Scientist: An arginine sits in a loop just after two consecutive prolines, with a helix on either side. That is our site on RelE, the mRNA-degrading endonuclease of an Actinomycetes RelBE toxin-antitoxin system.

The target reads: MSQAYEVRLASPARRDLRSVPPRIVPAIVEFLYGELARNPKRVGKALERELEGYWSARRGPYRIIYRIDDDQLIVLVVNVDHRADVYRPR

The starting 84-residue minibinder reads: MSRVEKVYKKQIEKSKEYYKKKGYPPSFPYGVAFFILKKGNKLIFAYTDDEKEYKEFVKRTDKYIEDGYELYSFDEWLDELDKQ

Backbone model:
Amino acid sequence: MSQAYEVRLASPARRDLRSVPPRIVPAIVEFLYGELARNPKRVGKALERELEGYWSARRGPYRIIYRIDDDQLIVLVVNVDHRADVYRPR
Amino acid sequence: MSRVEKVYKKQIEKSKEYYKKKGYPPSFPYGVAFFILKKGNKLIFAYTDDEKEYKEFVKRTDKYIEDGYELYSFDEWLDELDKQ
Repeated sequence: MSQAYEVRLASPARRDLRSVPPRIVPAIVEFLYGELARNPKRVGKALERELEGYWSARRGPYRIIYRIDDDQLIVLVVNVDHRADVYRPR
Repeated sequence: MSRVEKVYKKQIEKSKEYYKKKGYPPSFPYGVAFFILKKGNKLIFAYTDDEKEYKEFVKRTDKYIEDGYELYSFDEWLDELDKQ
């Protein structure tokens, strides 16, 4: 039986989401609670160096920055940024 | 007017105003409604970007509410998460 992770949205991610254009919001949200929740390691890639411990996935022009807690099966979404802004510290 | 219809119309107006304020062309269909429906741990996402679907969209959403789902607009969903 495939187990989905519980998705939680950190405060910065919730702020980011309020700025996403309304027509894009459904696709982002469905991705977060769908494919990202089901297989966070398949849909994204682990980041390195100053962002070690974080993961990045892409949905359209947006990048999703998140952490994975395999013990509790939680995906913590930290940022939802337009691709040009993803490399800025959060 | 039902709560679903009120929230739908408010979202359509907000979506159109967002794109008007950003200077997008008026010919693009900017009206979007997006709901999150929650019952326990179950989440259902309902959205439409076609105002001609209004009656079916409201009817489908009302059926979920009759089945015990809580209705959230996207802004209400984020507000709910902020309380936690």

Colleague: All structures and outcomes here are model predictions, untested by experiment. Residues belong to the binder unless we assign them to the target.

Scientist: Take Y18F/D79Y. Y18 lies against target P21 and P22, and D79 forms a salt bridge with target R18. Verdict?

Colleague: Predicted to be strongly detrimental. No reliable pose emerges, so the cost of removing a hydroxyl can't be separated from that of trading a charge for a ring.

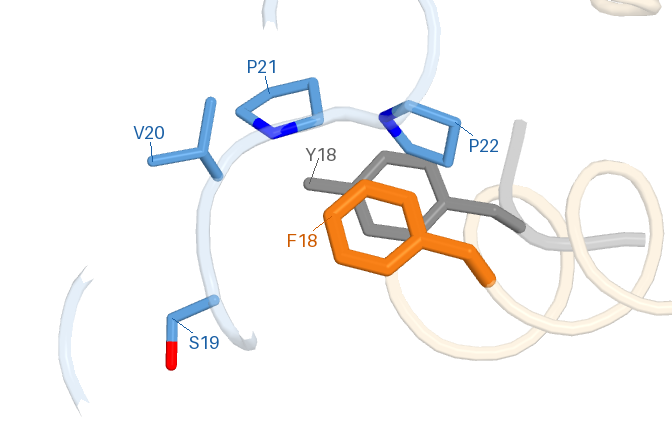
Y18F beside target S19 to P22, with old side chains gray, new ones orange and target residues blue. In every panel, a dashed line is a polar contact in that particular model; the text goes by what most predictions agree on, which may be fewer bonds.

Scientist: In F28W/L43R/D75G/D79N, L43 contacts target Y33, D79 pairs with target R18, D75 grazes it, and F28 has no steady partner. Which way does affinity shift?

Colleague: Sharply downward in the prediction, with no dependable pose. A charge at a hydrophobic contact or a glycine in a helix could be responsible.

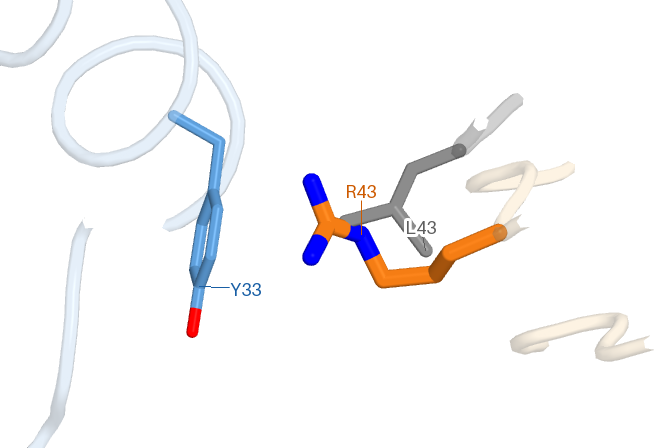
L43R near target Y33.

Scientist: Of S15A/G23N/E56K, only S15 has a stable contact, with target P22. Where does binding move?

Colleague: Far downward, by the model. A15 keeps that contact and Y18 gains target S19 and V20, but L43 and W77 lose target Y33, and F45 loses target E30. The mutated positions' own contacts don't explain this shift.

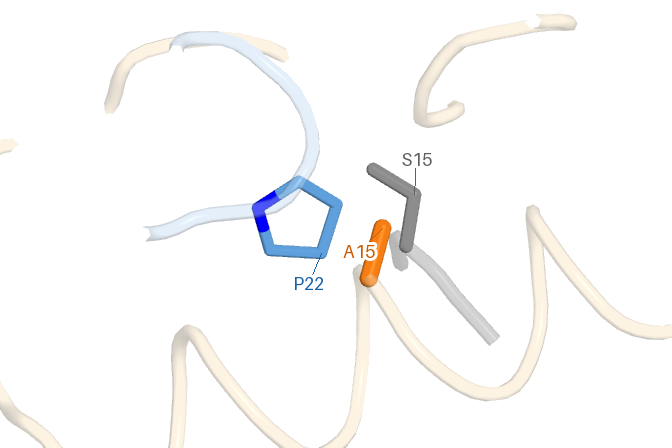
S15A next to target P22.

Scientist: S15Y/Y47D changes residues resting on target P22 and P26, respectively. Better, worse or equivalent?

Colleague: A much worse predicted binder, which the model can't place with confidence. Tyrosine may crowd position 15, and aspartate offers a proline little nonpolar surface.

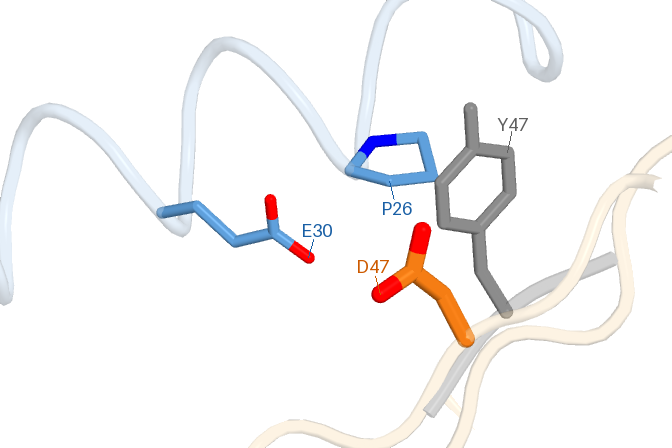
Y47D with target P26 and E30.

Scientist: Consider Y18W/F28Y/Y30S/Y54E. Y18 covers target P21 and P22, Y30 brushes target R23, and the others lack steady contacts. Does the complex tighten or loosen?

Colleague: The modelled complex tightens, making this the best design so far. W18 still covers both prolines, Y28 now lies against target R23, and S30 and E54 make no lasting contact. Aromatic faces suit prolines and arginine, though no single mutation can take the credit.

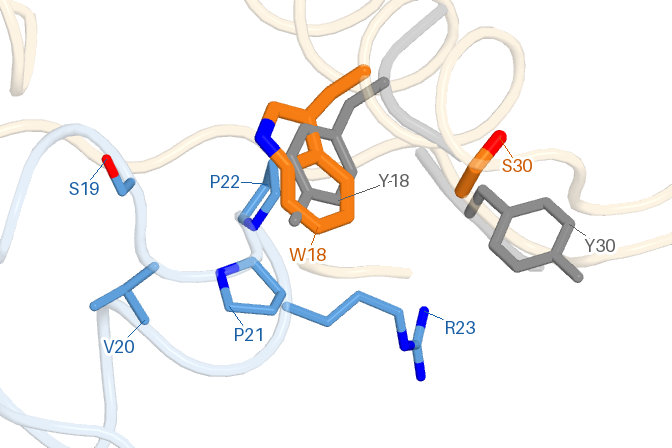
Y18W and Y30S around target S19 to R23.

Scientist: Next is F34Y/F74V. Both phenylalanines touch target V25 and V29; F34 also meets target P26, and F74 target L17. Is this variant worse?

Colleague: Yes, predicted to be far worse. Y34 moves off target V25 toward E30, and V74 retains only target V25. The added hydroxyl may sit poorly in this hydrophobic patch, though both residues changed together.

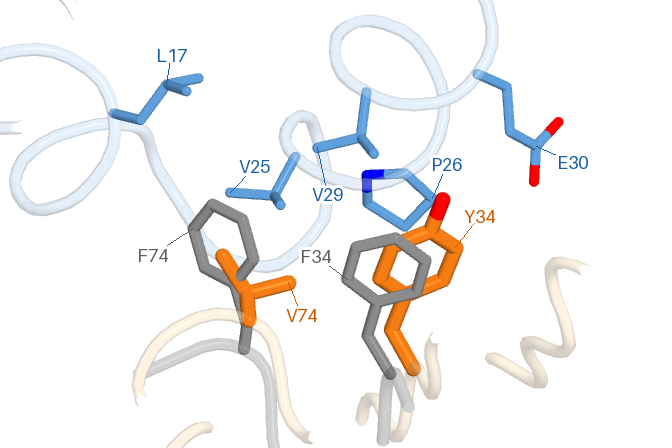
F34Y and F74V among target L17, V25, P26, V29 and E30.

Scientist: F34Y/L43G/L78I pairs that same mutation with changes at L43, on target Y33, and L78, on target R14 and R18. Your verdict?

Colleague: Highly detrimental in the model. I78 keeps both arginines, but Y34 trades target V29 for P22, and both G43 and F45 lose target Y33. The strands' hydrophobic face probably fits less well.

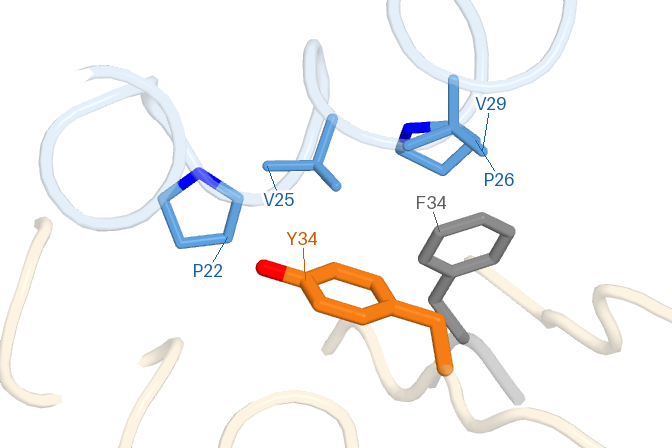
F34Y with target P22, V25, P26 and V29.

Scientist: And affinity with S15F/L78D? S15 touches target P22, and L78 target R14 and R18.

Colleague: It is expected to drop steeply, and no convincing pose forms. Aspartate near arginines sounds attractive, but leucine probably uses their nonpolar stems. A ring at 15 may also be too large.

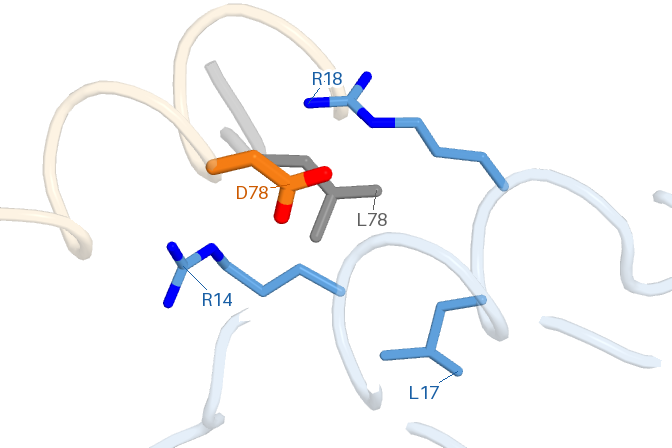
L78D, laid onto the earlier design's pose, near target R14, L17 and R18.

Scientist: Now Y28F/P29E/F45W. Y28 leans on target R23, P29's backbone hydrogen-bonds to it, and F45 spans target V29, E30 and Y33. Which direction?

Colleague: Predicted binding moves downward. W45 keeps its partners and adds a hydrogen bond to target E30, but around target R23, F28 makes only glancing contact, E29 lets go and D49 stops packing. That loosening likely outweighs the new bond.

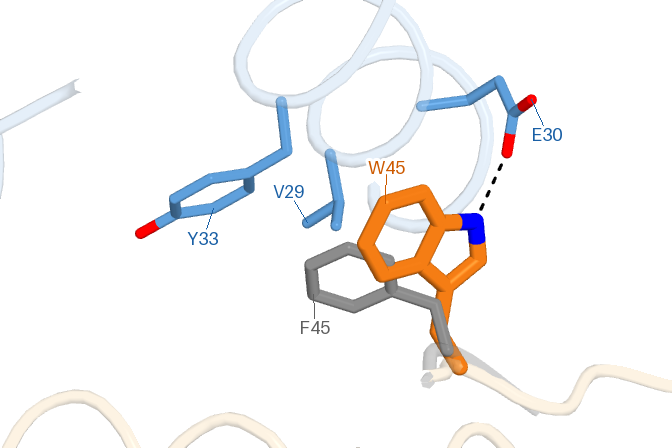
F45W against target V29, E30 and Y33.

Scientist: How do you evaluate D62E/F74L? D62 has no steady partner, while F74 touches target L17, V25 and V29.

Colleague: A better binder by prediction, and now the best design so far. L74 keeps only target V25, E62 stays uninvolved, and W77 now packs against target Y33. The contacts hardly explain it, since the valine variant showed the same pattern at 74 and 77. That adds to the suspicion on F34Y.

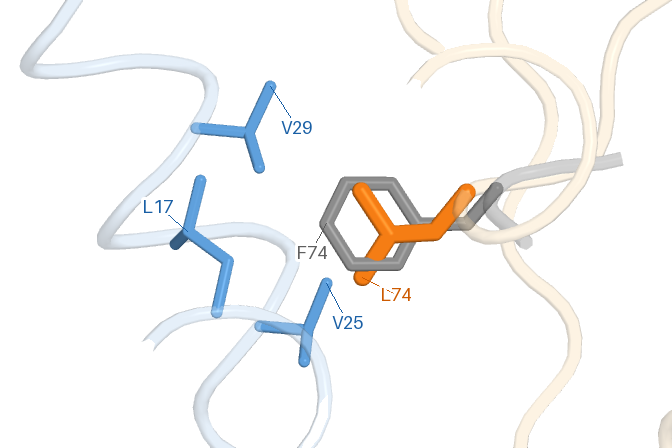
F74L with target L17, V25 and V29.

Scientist: Take S15K/F34L/L74M/D82S. S15 meets target P22, F34 target V25, P26 and V29, and L74 target V25; D82 bridges target R14 and R18. Tighter or looser?

Colleague: Much looser in the model, with no trustworthy pose. Losing the ring at 34 or the paired salt bridges are plausible causes.

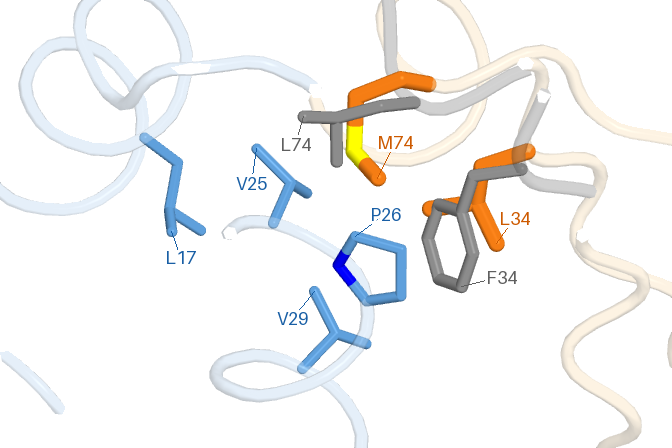
F34L and L74M near target L17, V25, P26 and V29.

Scientist: In S15T/D75N, S15 contacts target P22, and D75 currently has a salt bridge to target R18. Is the variant worse?

Colleague: No, it is predicted to be about equivalent, and isn't adopted. T15 keeps the proline and N75 hydrogen-bonds to the arginine, suggesting the charge at 75 is dispensable.

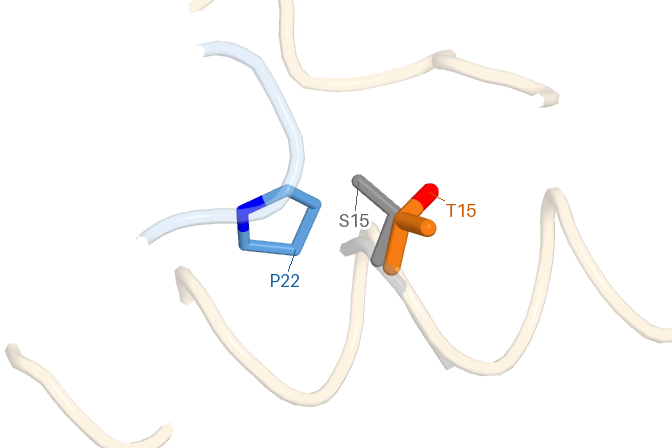
S15T beside target P22.

Scientist: W18I/G23K/F34L changes the ring on target P21 and P22, a glycine without steady contacts, and the ring on target V25, P26 and V29. Verdict?

Colleague: Severely detrimental, the model says. I18 loses target P21, L34 loses target V29, and K23 finds no partner. Y19's packing and P29's hydrogen bond with target R23 also go. Smaller aliphatic groups seem to cover these surfaces poorly.

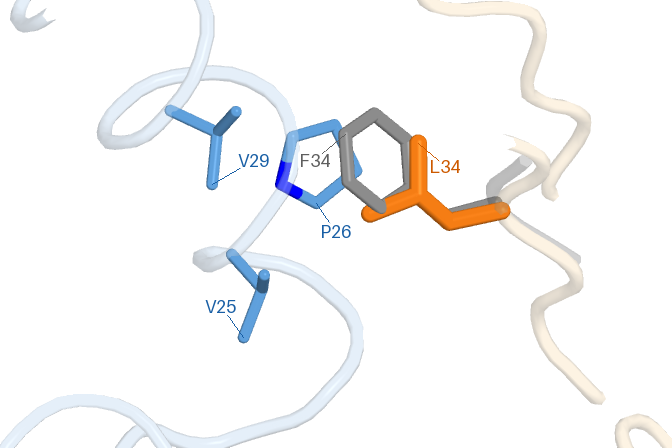
F34L by target V25, P26 and V29.

Scientist: What about W18Y/D79Q? W18 sits on target P21 and P22, and D79 pairs with target R18. Does affinity rise or fall?

Colleague: Neither; predicted affinity is about unchanged, so the best design so far stands. Y18 holds both prolines. Q79 only grazes target R18 and D75's salt bridge disappears, while Y28 gains a hydrogen bond to target R23. Either ring seems workable, and those salt bridges look nonessential.

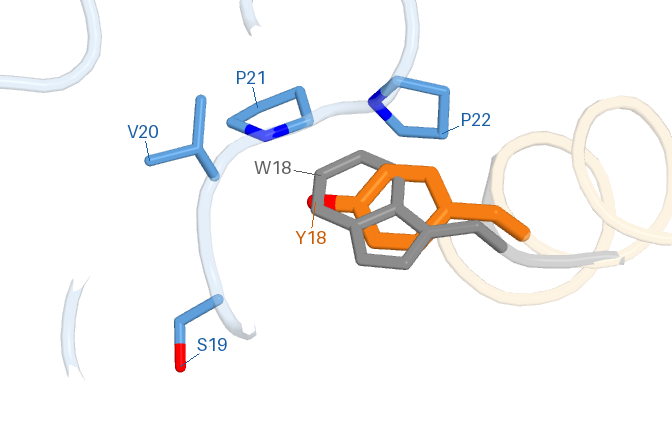
W18Y alongside target S19 to P22.

Scientist: Then Y24L/F34V/L78V/D82N. Y24 has no stable contact, F34 covers target V25, P26 and V29, L78 meets target R14, L17 and R18, and D82 bridges both arginines. Where does binding go?

Colleague: Far down in the prediction, without a credible pose. Shrinking two hydrophobic contacts while neutralizing an acid probably removes too much.

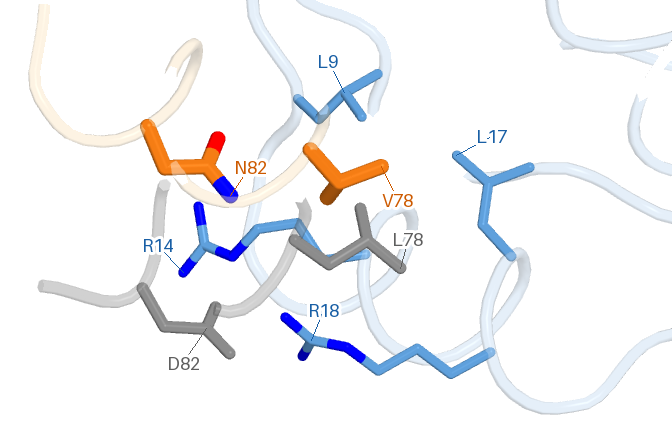
L78V and D82N near target L9, R14, L17 and R18.

Scientist: Evaluate D75F/L78F/L81F. D75 pairs with target R18, L78 touches target R14, L17 and R18, and L81 target L9 and R14.

Colleague: A far worse binder, as modelled. F75 rests on target R18, F78 shifts toward target L9, and F81 moves to target E6 and R8. Elsewhere, Y19 and Y28 stop packing against target R23, and F34 loses target V25. The added bulk seems to displace the binder.

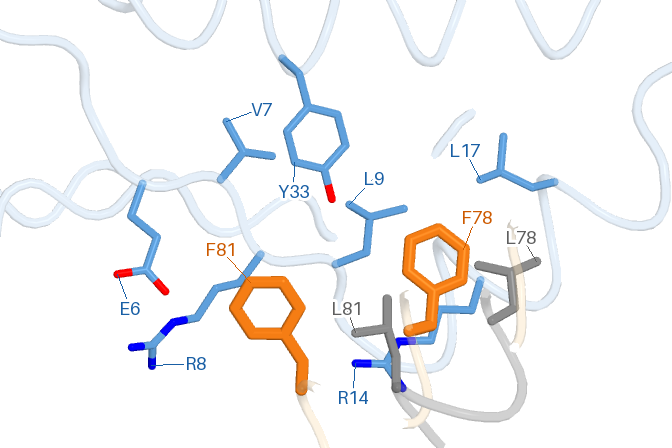
L78F and L81F with target E6 to L9, R14, L17 and Y33.

Scientist: In Q11E/S15A/D75T, Q11 lacks a steady partner, S15 touches target P22, and D75 bridges to target R18. Tighter or looser?

Colleague: Tighter in the prediction, so it becomes the best design so far. A15 keeps the proline, T75 scarcely reaches the arginine, and E11 has no lasting contact. New contacts don't explain the gain; alanine may stabilize its helix. The earlier S15A variant likely suffered from its other mutations.

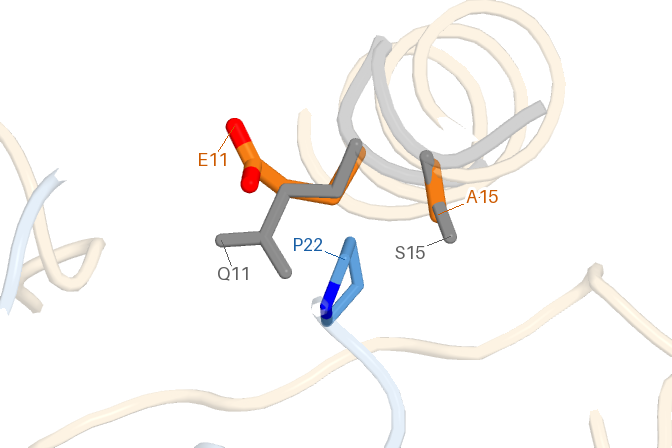
S15A and Q11E with target P22.

Scientist: Consider Y19M/V32Y/F34S. Y19 and V32 contact target P22 and R23, Y19 also hydrogen-bonds to that arginine's backbone, and F34 covers target V25, P26 and V29. Is it worse?

Colleague: Yes, much worse by prediction, and the pose is uncertain. Methionine lacks the hydroxyl, serine offers little hydrophobic surface, and tyrosine may crowd position 32.

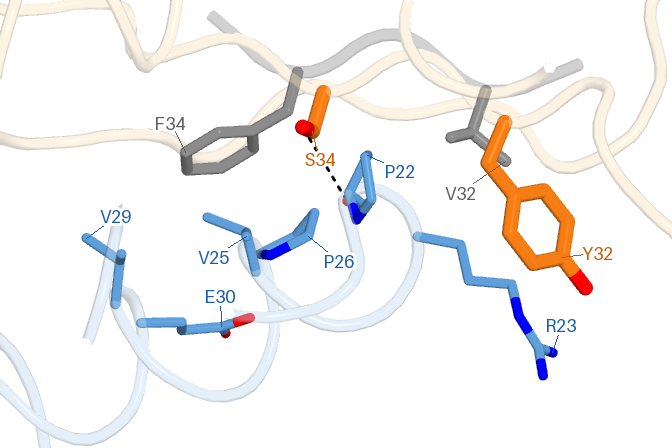
F34S and V32Y near target P22, R23, V25, P26, V29 and E30.

Scientist: Your verdict on A15P/Y19D/I36T/L81M? A15 touches target P22, Y19 holds target P22 and R23, I36 skims target V29, and L81 meets target L9 and R14.

Colleague: Predicted to be very detrimental, with no reliable placement. Proline may break the first helix and aspartate removes a contacting ring, so L81M itself can't be judged.

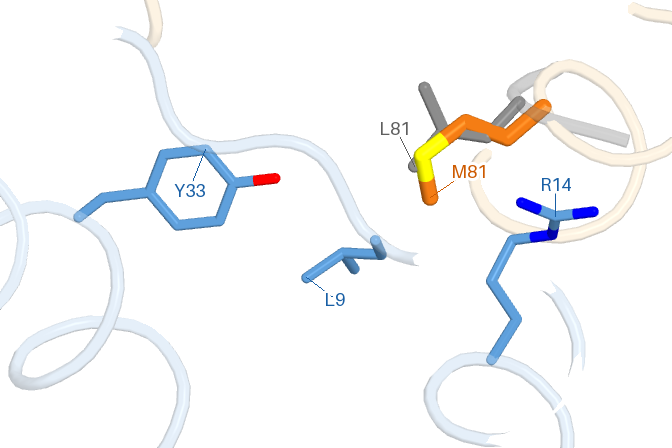
L81M near target L9, R14 and Y33.

Scientist: Which design is best overall?

Colleague: The one combining Y18W/F28Y/Y30S/Y54E, D62E/F74L and Q11E/S15A/D75T. It has a confidently modelled interface and is predicted to bind far better than the start.

Its sequence is: MSRVEKVYKKEIEKAKEWYKKKGYPPSYPSGVAFFILKKGNKLIFAYTDDEKEEKEFVKRTEKYIEDGYELYSLTEWLDELDKQ

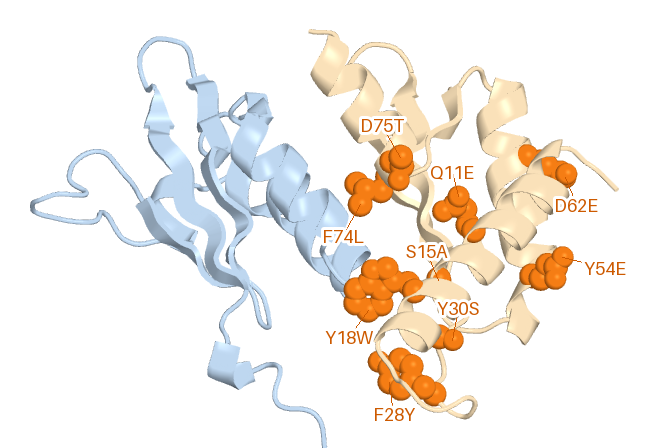
The final complex, with the target pale blue, the binder pale orange and side chains that differ from the start as orange spheres.

Scientist: So what does this target want?

Colleague: Around target P21, P22 and R23, the predictions favor a small residue at 15, tryptophan or tyrosine at 18, and tyrosines at 19 and 28, supported by P29, V32 and the D49 salt bridge. Along target V25 to Y33, they favor hydrophobic packing from F34, L43, F45, Y47, L74 and W77. Toward target L9, R14, L17 and R18, they favor leucines at 78 and 81 and the acid D82, while charges at 75 and 79 seem optional.

They argue against bulk or proline at 15, replacing F34, loosening the hold on target R23, crowding the last helix with rings, and putting charges at hydrophobic contacts. Since mutations always came in groups, each preference remains an inference.